A binder for this bacterial phosphoesterase faces a surface of mixed chemistry. Helices display greasy side chains among polar ones, while neighboring loops offer histidines, an arginine and backbone groups. Any polar group that the binder covers gives up water and needs a partner in return.

Target sequence: MKVLVVSDTHGNFVPALQAHSLTQPVDAVIHLGDGIEDANLLRNLMHLDVIAVSGNCDHDATVPREVLWECEGKRVLLVHGDAYGVKGGLERLKQRAVEVCAHVVLFGHSHRATCITTSGILFLNPGTLTRTSANKTFATIEISEESINARLHDIP

Starting binder, a 70-residue minibinder: MIIYLKINGRNLTIIYVKKKNAKKVIKKYKKKLKPYKKWRILVYPDKYSDSDDDDEKIVIIVVTYGGKKN

Folding the sequences together gives this model.
Amino acid sequence: MKVLVVSDTHGNFVPALQAHSLTQPVDAVIHLGDGIEDANLLRNLMHLDVIAVSGNCDHDATVPREVLWECEGKRVLLVHGDAYGVKGGLERLKQRAVEVCAHVVLFGHSHRATCITTSGILFLNPGTLTRTSANKTFATIEISEESINARLHDIP
Amino acid sequence: MIIYLKINGRNLTIIYVKKKNAKKVIKKYKKKLKPYKKWRILVYPDKYSDSDDDDEKIVIIVVTYGGKKN
Repeated sequence: MKVLVVSDTHGNFVPALQAHSLTQPVDAVIHLGDGIEDANLLRNLMHLDVIAVSGNCDHDATVPREVLWECEGKRVLLVHGDAYGVKGGLERLKQRAVEVCAHVVLFGHSHRATCITTSGILFLNPGTLTRTSANKTFATIEISEESINARLHDIP
Repeated sequence: MIIYLKINGRNLTIIYVKKKNAKKVIKKYKKKLKPYKKWRILVYPDKYSDSDDDDEKIVIIVVTYGGKKN
């Protein structure tokens, strides 16, 4: 299963369409917050399932702050990250990931593209697609029963 | 600025324009799209319209499905 992962679009949804065009086909899209209205637009424009979590700039109570998603026998924790202080490090987020037995944590908020494994858990931040960023990034993640493979990408 | 994308077999033309020119651009594309079997034109605010610009900007997305009419 191949998933497009974007975050922190802040109203700049067009680069997410570019990300899809560059990496298609994909099976689903994950939006990690600070642009829930963008996630809704992407769902309609891409005709794909879009799983979203809300960020610190979002005010839609119908979108959860955290999702534990199961995919191909893997537990994938989706958060924006602000509640766990991810700008200051990953220790609180790692504690949460252990509590929920996550294999993968997808997070945003810091606008810093990150792909690391610690304590056997993959931590992936796709970075930001906000218009003012000099380095617009996104991720793809391939999940199977046998493996988890993540890639970070730049918007050209 | 115009961006051309292909997404799930659909062609998207993404056009950033000043709001004052939107009606003209939409009318132009409606004429261009008449030979096509199915199309949509969607309009969104450009939340990043530069405050140094004299005019507000918008995003027009032209979606075409399939080919031209025979």

All structures and outcomes described here are computed, and none has been measured in an experiment. Each trial mutates the best design so far and is compared with it. Residues belong to the binder unless marked as the target's.

## Trial 1: K32E/Y44R

K32, in the first helix, has no lasting contact with the target, while Y44, on the third strand, rests against the target's F13 and L41. The double mutant is a poorer predicted binder and is dropped.

R44 reaches the same residues, and E32 touches nothing steadily. New contacts elsewhere, including a hydrogen bond from R40 to the target's N44, do not compensate. This trial alone cannot apportion the loss between the mutations.

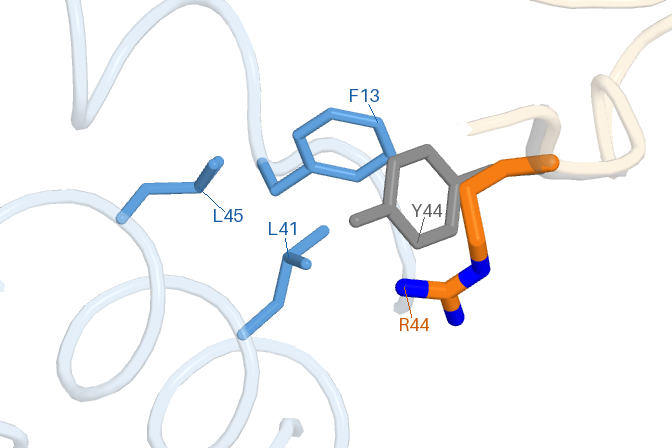
Y44R beside the target's F13, L41 and L45, with the old side chain gray, the new one orange and target residues blue. Only one of the repeated predictions is pictured each time, with dashes for its possible hydrogen bonds; some don't hold up in repeat predictions, and the text doesn't count them.

## Trial 2: Y44R

The tyrosine lying on the target's F13 and L41 now becomes arginine with no other change. The result is a poorer predicted binder, so Y44 stays.

Arginine keeps those neighbors, but a flexible chain with a charged tip probably covers a hydrophobic patch less well than an aromatic ring does.

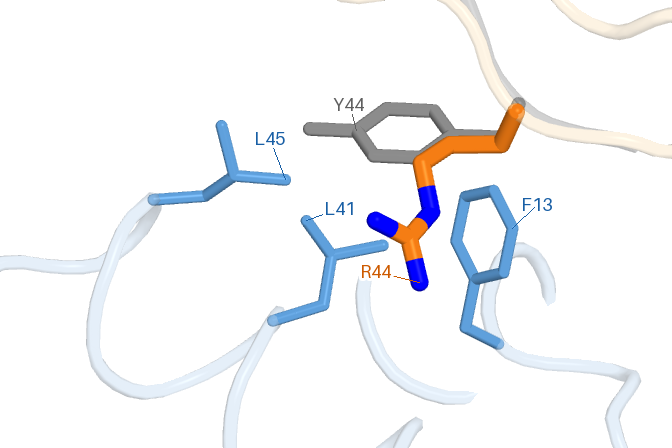
Y44R with the target's F13, L41 and L45.

## Trial 3: V43I

V43, also on the third strand, makes no steady contact with the target. With isoleucine there, predicted binding is essentially unchanged, and valine is retained.

I43 likewise finds no partner, so its extra carbon apparently adds nothing to the interface.

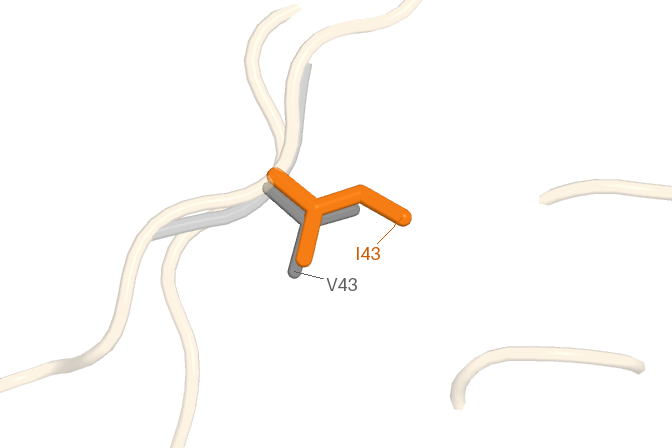
V43I, with no target residue near enough to draw.

## Trial 4: I7Q

I7, on the first strand, nestles against the target's L17 and H20. Glutamine makes this a far poorer predicted binder, and the mutation is rejected.

The variant cannot be placed on the target with confidence, so its contacts are unknown. A polar amide is plausibly costly where a branched hydrocarbon met a leucine.

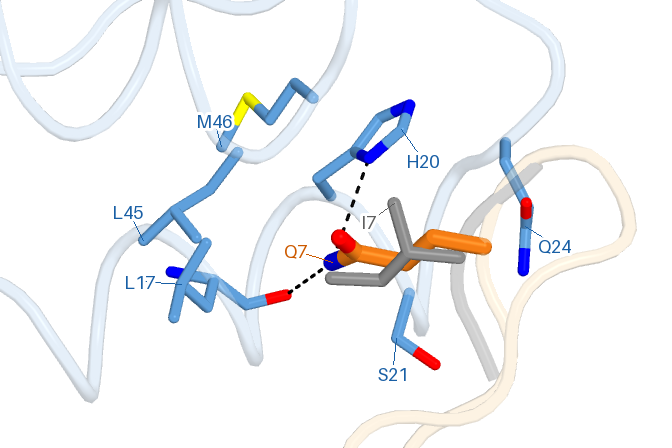
I7Q amid the target's L17, H20, S21, Q24, L45 and M46.

## Trial 5: K6E/V63I

K6, on the first strand, hydrogen-bonds through its backbone to the target's S21 and Q24; V63, on the fourth, has no regular partner. Together the mutations give a better predicted binder, and both are carried forward.

E6 preserves the backbone bonds, I63 grazes the target's L45, and I7 gains contact with the target's S21. Either mutation, or both, could be responsible.

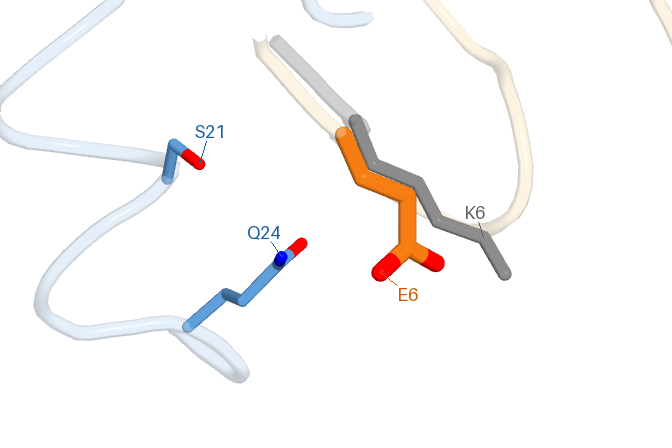
K6E next to the target's S21 and Q24.

## Trial 6: S51V

S51 lies in a loop and does not engage the target. The valine variant is neither a better nor a poorer predicted binder to any clear degree, and it is not kept.

V51 also stays clear, and added hydrophobicity presumably earns little without a surface to cover.

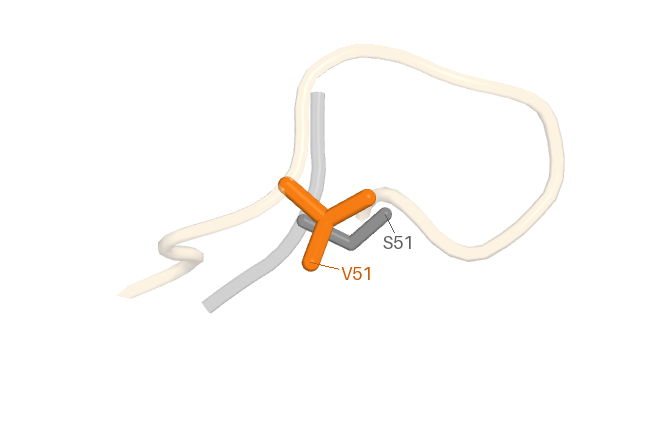
S51V, with no target residue within drawing range.

## Trial 7: L12F

L12, on the second strand, only brushes the target's L17. Phenylalanine yields a better predicted binder, which becomes the best design so far.

The ring lightly touches the target's L45 instead. Meanwhile, N8 and Y48 lose hydrogen bonds to the backbone of the target's M46 and R131, respectively. These contacts do not explain the gain.

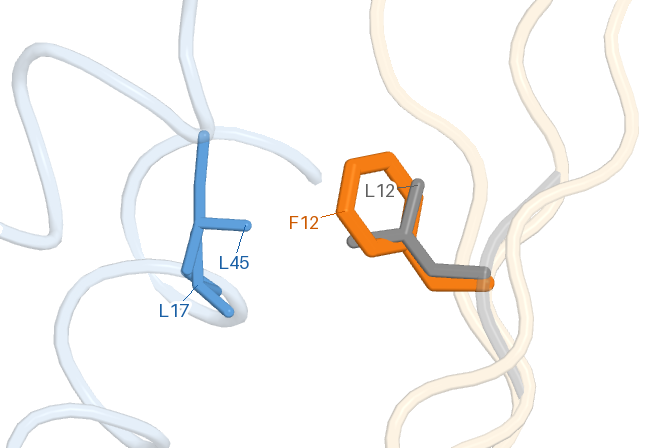
L12F with the target's L17 and L45.

## Trial 8: Y44R

In the updated design, Y44 still covers the target's F13 and L41. Substituting arginine again produces a poorer predicted binder, and tyrosine remains.

R44 touches the same pair. The penalty in both backgrounds supports the inference that this patch prefers a ring to a charged chain.

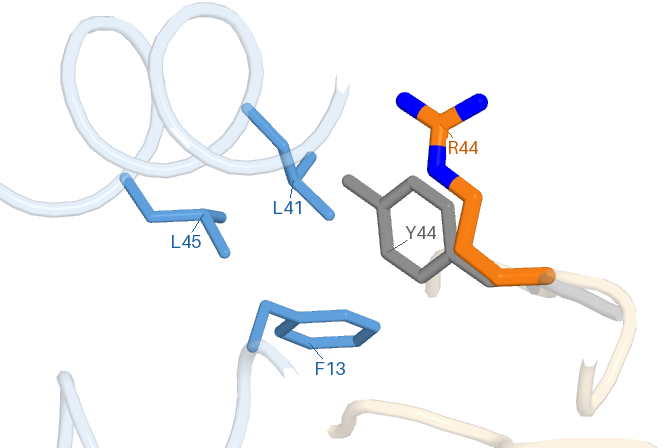
Y44R in the updated design, near the target's F13, L41 and L45.

## Trial 9: Y44R/Y48D

Y44 sits on the target's F13 and L41. Y48, in a loop, lies against the target's N12 and R131 and hydrogen-bonds to the target's T130 and H10 backbone. Changing both gives a much poorer predicted binder, which is discarded.

R44 keeps its neighbors, but D48 retains only contact with the target's R131, without forming a salt bridge. The loss exceeds that from Y44R alone, implicating Y48D. Aspartate is probably too short to span the loops as tyrosine does.

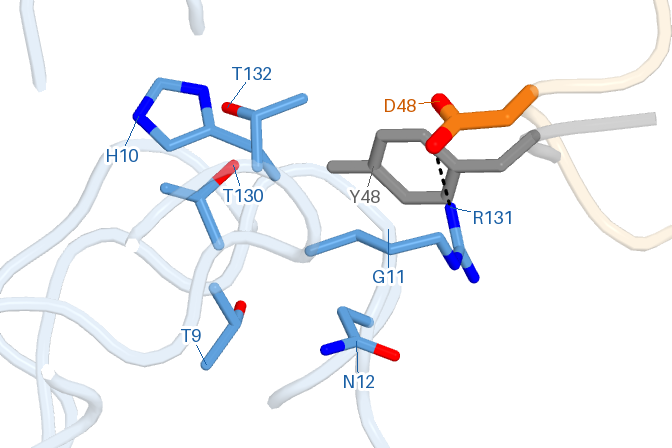
Y48D by the target's H10, G11, N12, T130 and R131.

## Trial 10: E6K

E6 now hydrogen-bonds to the target's Q24 with its side chain, besides making backbone bonds to the target's S21 and Q24. Restoring lysine leaves a poorer predicted binder, so glutamate stays.

K6 makes only the backbone bonds. The reversal isolates a contribution from E6, likely because its carboxylate accepts a hydrogen bond from the glutamine amide.

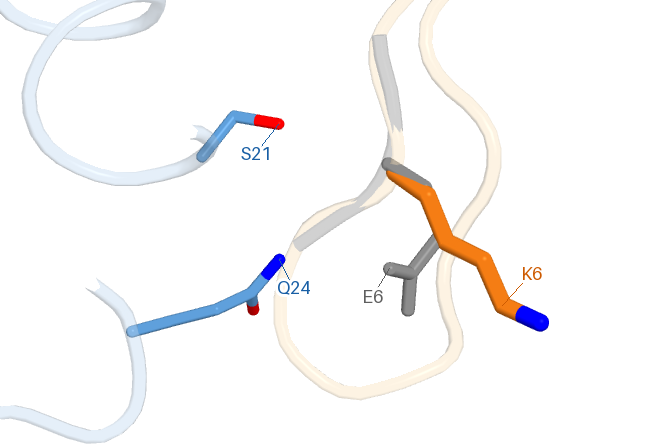
E6K beside the target's S21 and Q24.

## Trial 11: Y48L

Y48 links the target's H10 and T130 through hydrogen bonds while leaning on the target's N12 and R131. The leucine variant is a poorer predicted binder and is set aside.

L48 has no stable contact. D46 also loses its salt bridge to the target's R131, and R10 loses hydrogen bonds to the target's L45 backbone and H47. Taken with the aspartate variant, this suggests that the site needs tyrosine's combination of reach, flat surface and hydroxyl.

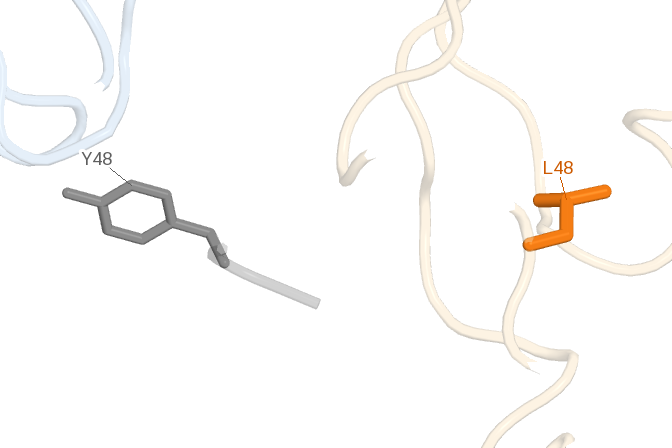
Y48L, with the old binder laid onto the new pose and no target residue close enough to draw.

## Trial 12: N8Q

N8, in the loop after the first strand, makes a backbone hydrogen bond to the target's Q24. Lengthening it to glutamine gives a far poorer predicted binder, and asparagine is kept.

Q8 loses that bond and the binder shifts. L5 leaves the target's L17, Q18 and S21, although I7 and F12 pick up contacts there. Asparagine readily adopts backbone angles that are unfavorable for glutamine, so it may be shaping the turn.

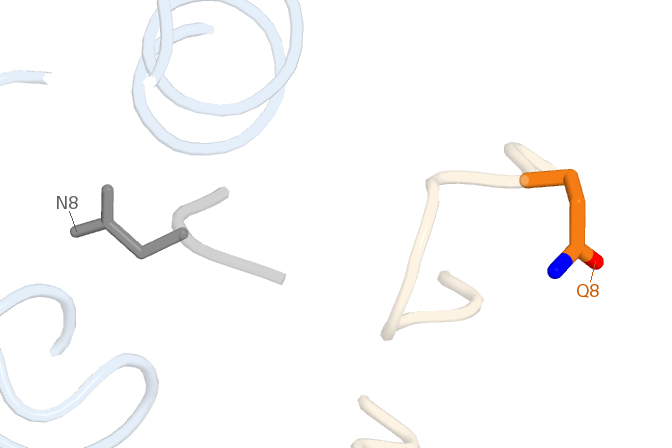
N8Q, with the old binder overlaid on the new pose and no target residue near enough to show.

## Trial 13: E6T

E6 holds the target's S21 and Q24 through its backbone and also reaches that glutamine with its side chain. Threonine makes a poorer predicted binder and is not adopted.

The backbone bonds survive, but the side-chain bond disappears, as it does with lysine. Threonine can accept hydrogen bonds, yet is probably too short to do so here.

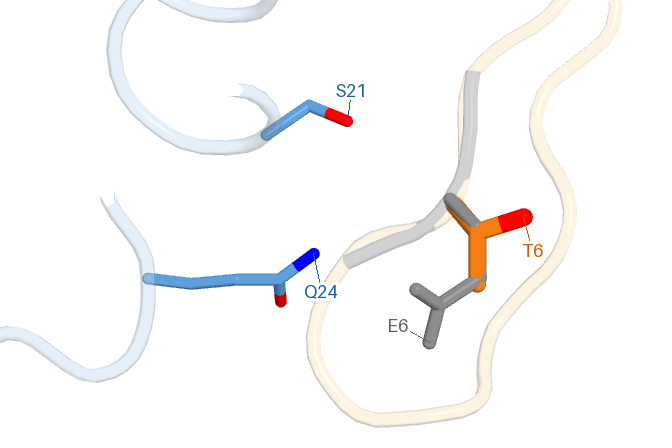
E6T with the target's S21 and Q24.

## Trial 14: Y16T

Y16, on the second strand, skims the target's N12, V14 and R131. With threonine, the design is a much poorer predicted binder, so the tyrosine stays.

T16 no longer reaches the target, and Y48 loses its contact with the target's N12 and its hydrogen bond to the target's T130. Despite its own light contacts, Y16 may help hold Y48 in position.

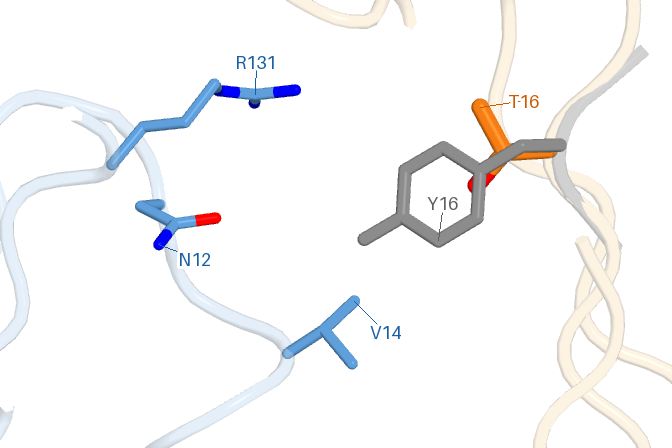
Y16T near the target's N12, V14 and R131.

## Trial 15: R10S

R10, on the second strand, hydrogen-bonds to the backbone of the target's L45 and M46, and both stacks against and bonds to the target's H47. A far poorer predicted binder results from serine, and the mutation is dropped.

S10 bonds to the target's Q24 instead, while L5 and E6 lose part of their hold on the target helix. Arginine's long chain and multiple donors probably anchor this edge in a way that a short hydroxyl cannot.

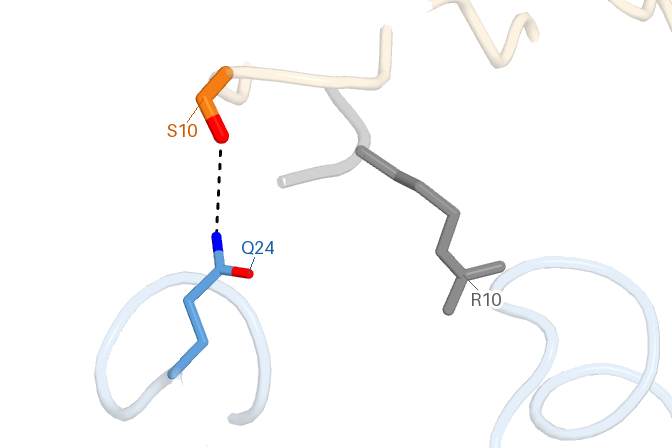
R10S and the target's Q24, with the old binder laid onto the new pose.

## Trial 16: L5N/K47T

L5, on the first strand, fits against the target's L17, Q18 and S21, while the loop residue K47 just reaches the target's H10 and G11. This pair gives a far poorer predicted binder and is rejected.

No reliable pose emerges. Replacing a well-packed leucine with a polar amide is a plausible cause, but neither mutation is tested alone.

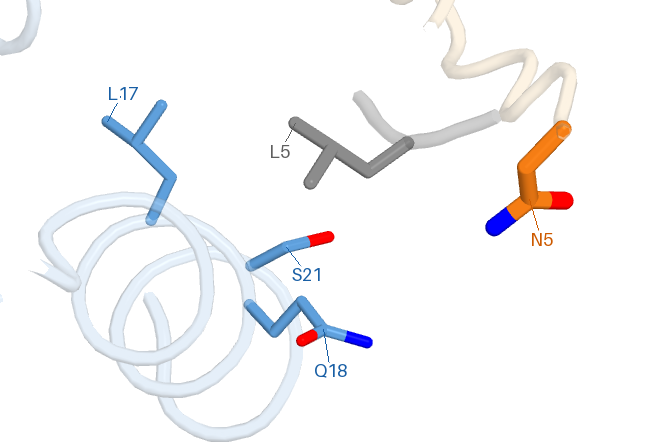
L5N by the target's L17, Q18 and S21, with the variant laid onto the earlier design's pose.

## Trial 17: T64I

T64, on the fourth strand, has no persistent target contact. The isoleucine variant is a better predicted binder and is kept.

I64 makes glancing contact with the target's L45. Added hydrophobic surface or a steadier strand might help, but so faint a contact does not settle the reason.

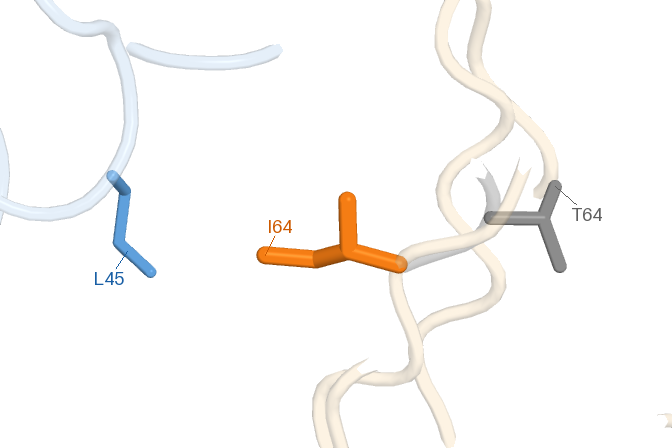
T64I beside the target's L45, with the old binder laid onto the new pose.

## The resulting design

The best design overall carries K6E/L12F/V63I/T64I. It is a far better predicted binder than the start, and its interface is modelled with confidence.

Final sequence: MIIYLEINGRNFTIIYVKKKNAKKVIKKYKKKLKPYKKWRILVYPDKYSDSDDDDEKIVIIVIIYGGKKN

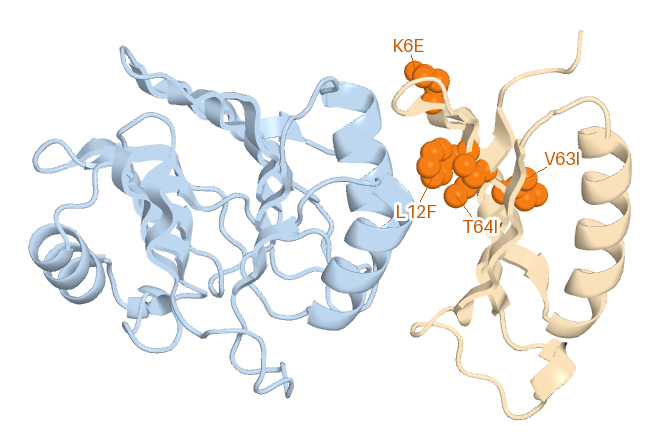
The whole final complex, with the target pale blue, the binder pale orange and side chains that differ from the start as orange spheres.

## What this target wants

Along the target helix bearing L17, H20 and S21, the predictions favor hydrophobic side chains at binder positions 5 and 7, with firmer evidence for 7. Glutamate at 6 and asparagine at 8 suit the target's Q24, and arginine at 10 suits the target's H47 and adjoining backbone.

Tyrosine is favored at 44, over the target's F13 and L41, and at 48, between the target's loops, with Y16 as its likely support. The final model also has salt bridges from D46 to the target's R131 and from K47 to the target's E37, and hydrophobic contacts from I14, I60 and V62 to the target's V14 or F13, though none of these is tested alone. Larger hydrophobic residues at 12 and 64 are favored for less certain reasons.

The predictions argue against putting polar or charged groups on the hydrophobic patches, shortening the side chains that reach polar partners, and lengthening N8. Added hydrocarbon at 43 or 51, away from the target, brings no predicted benefit.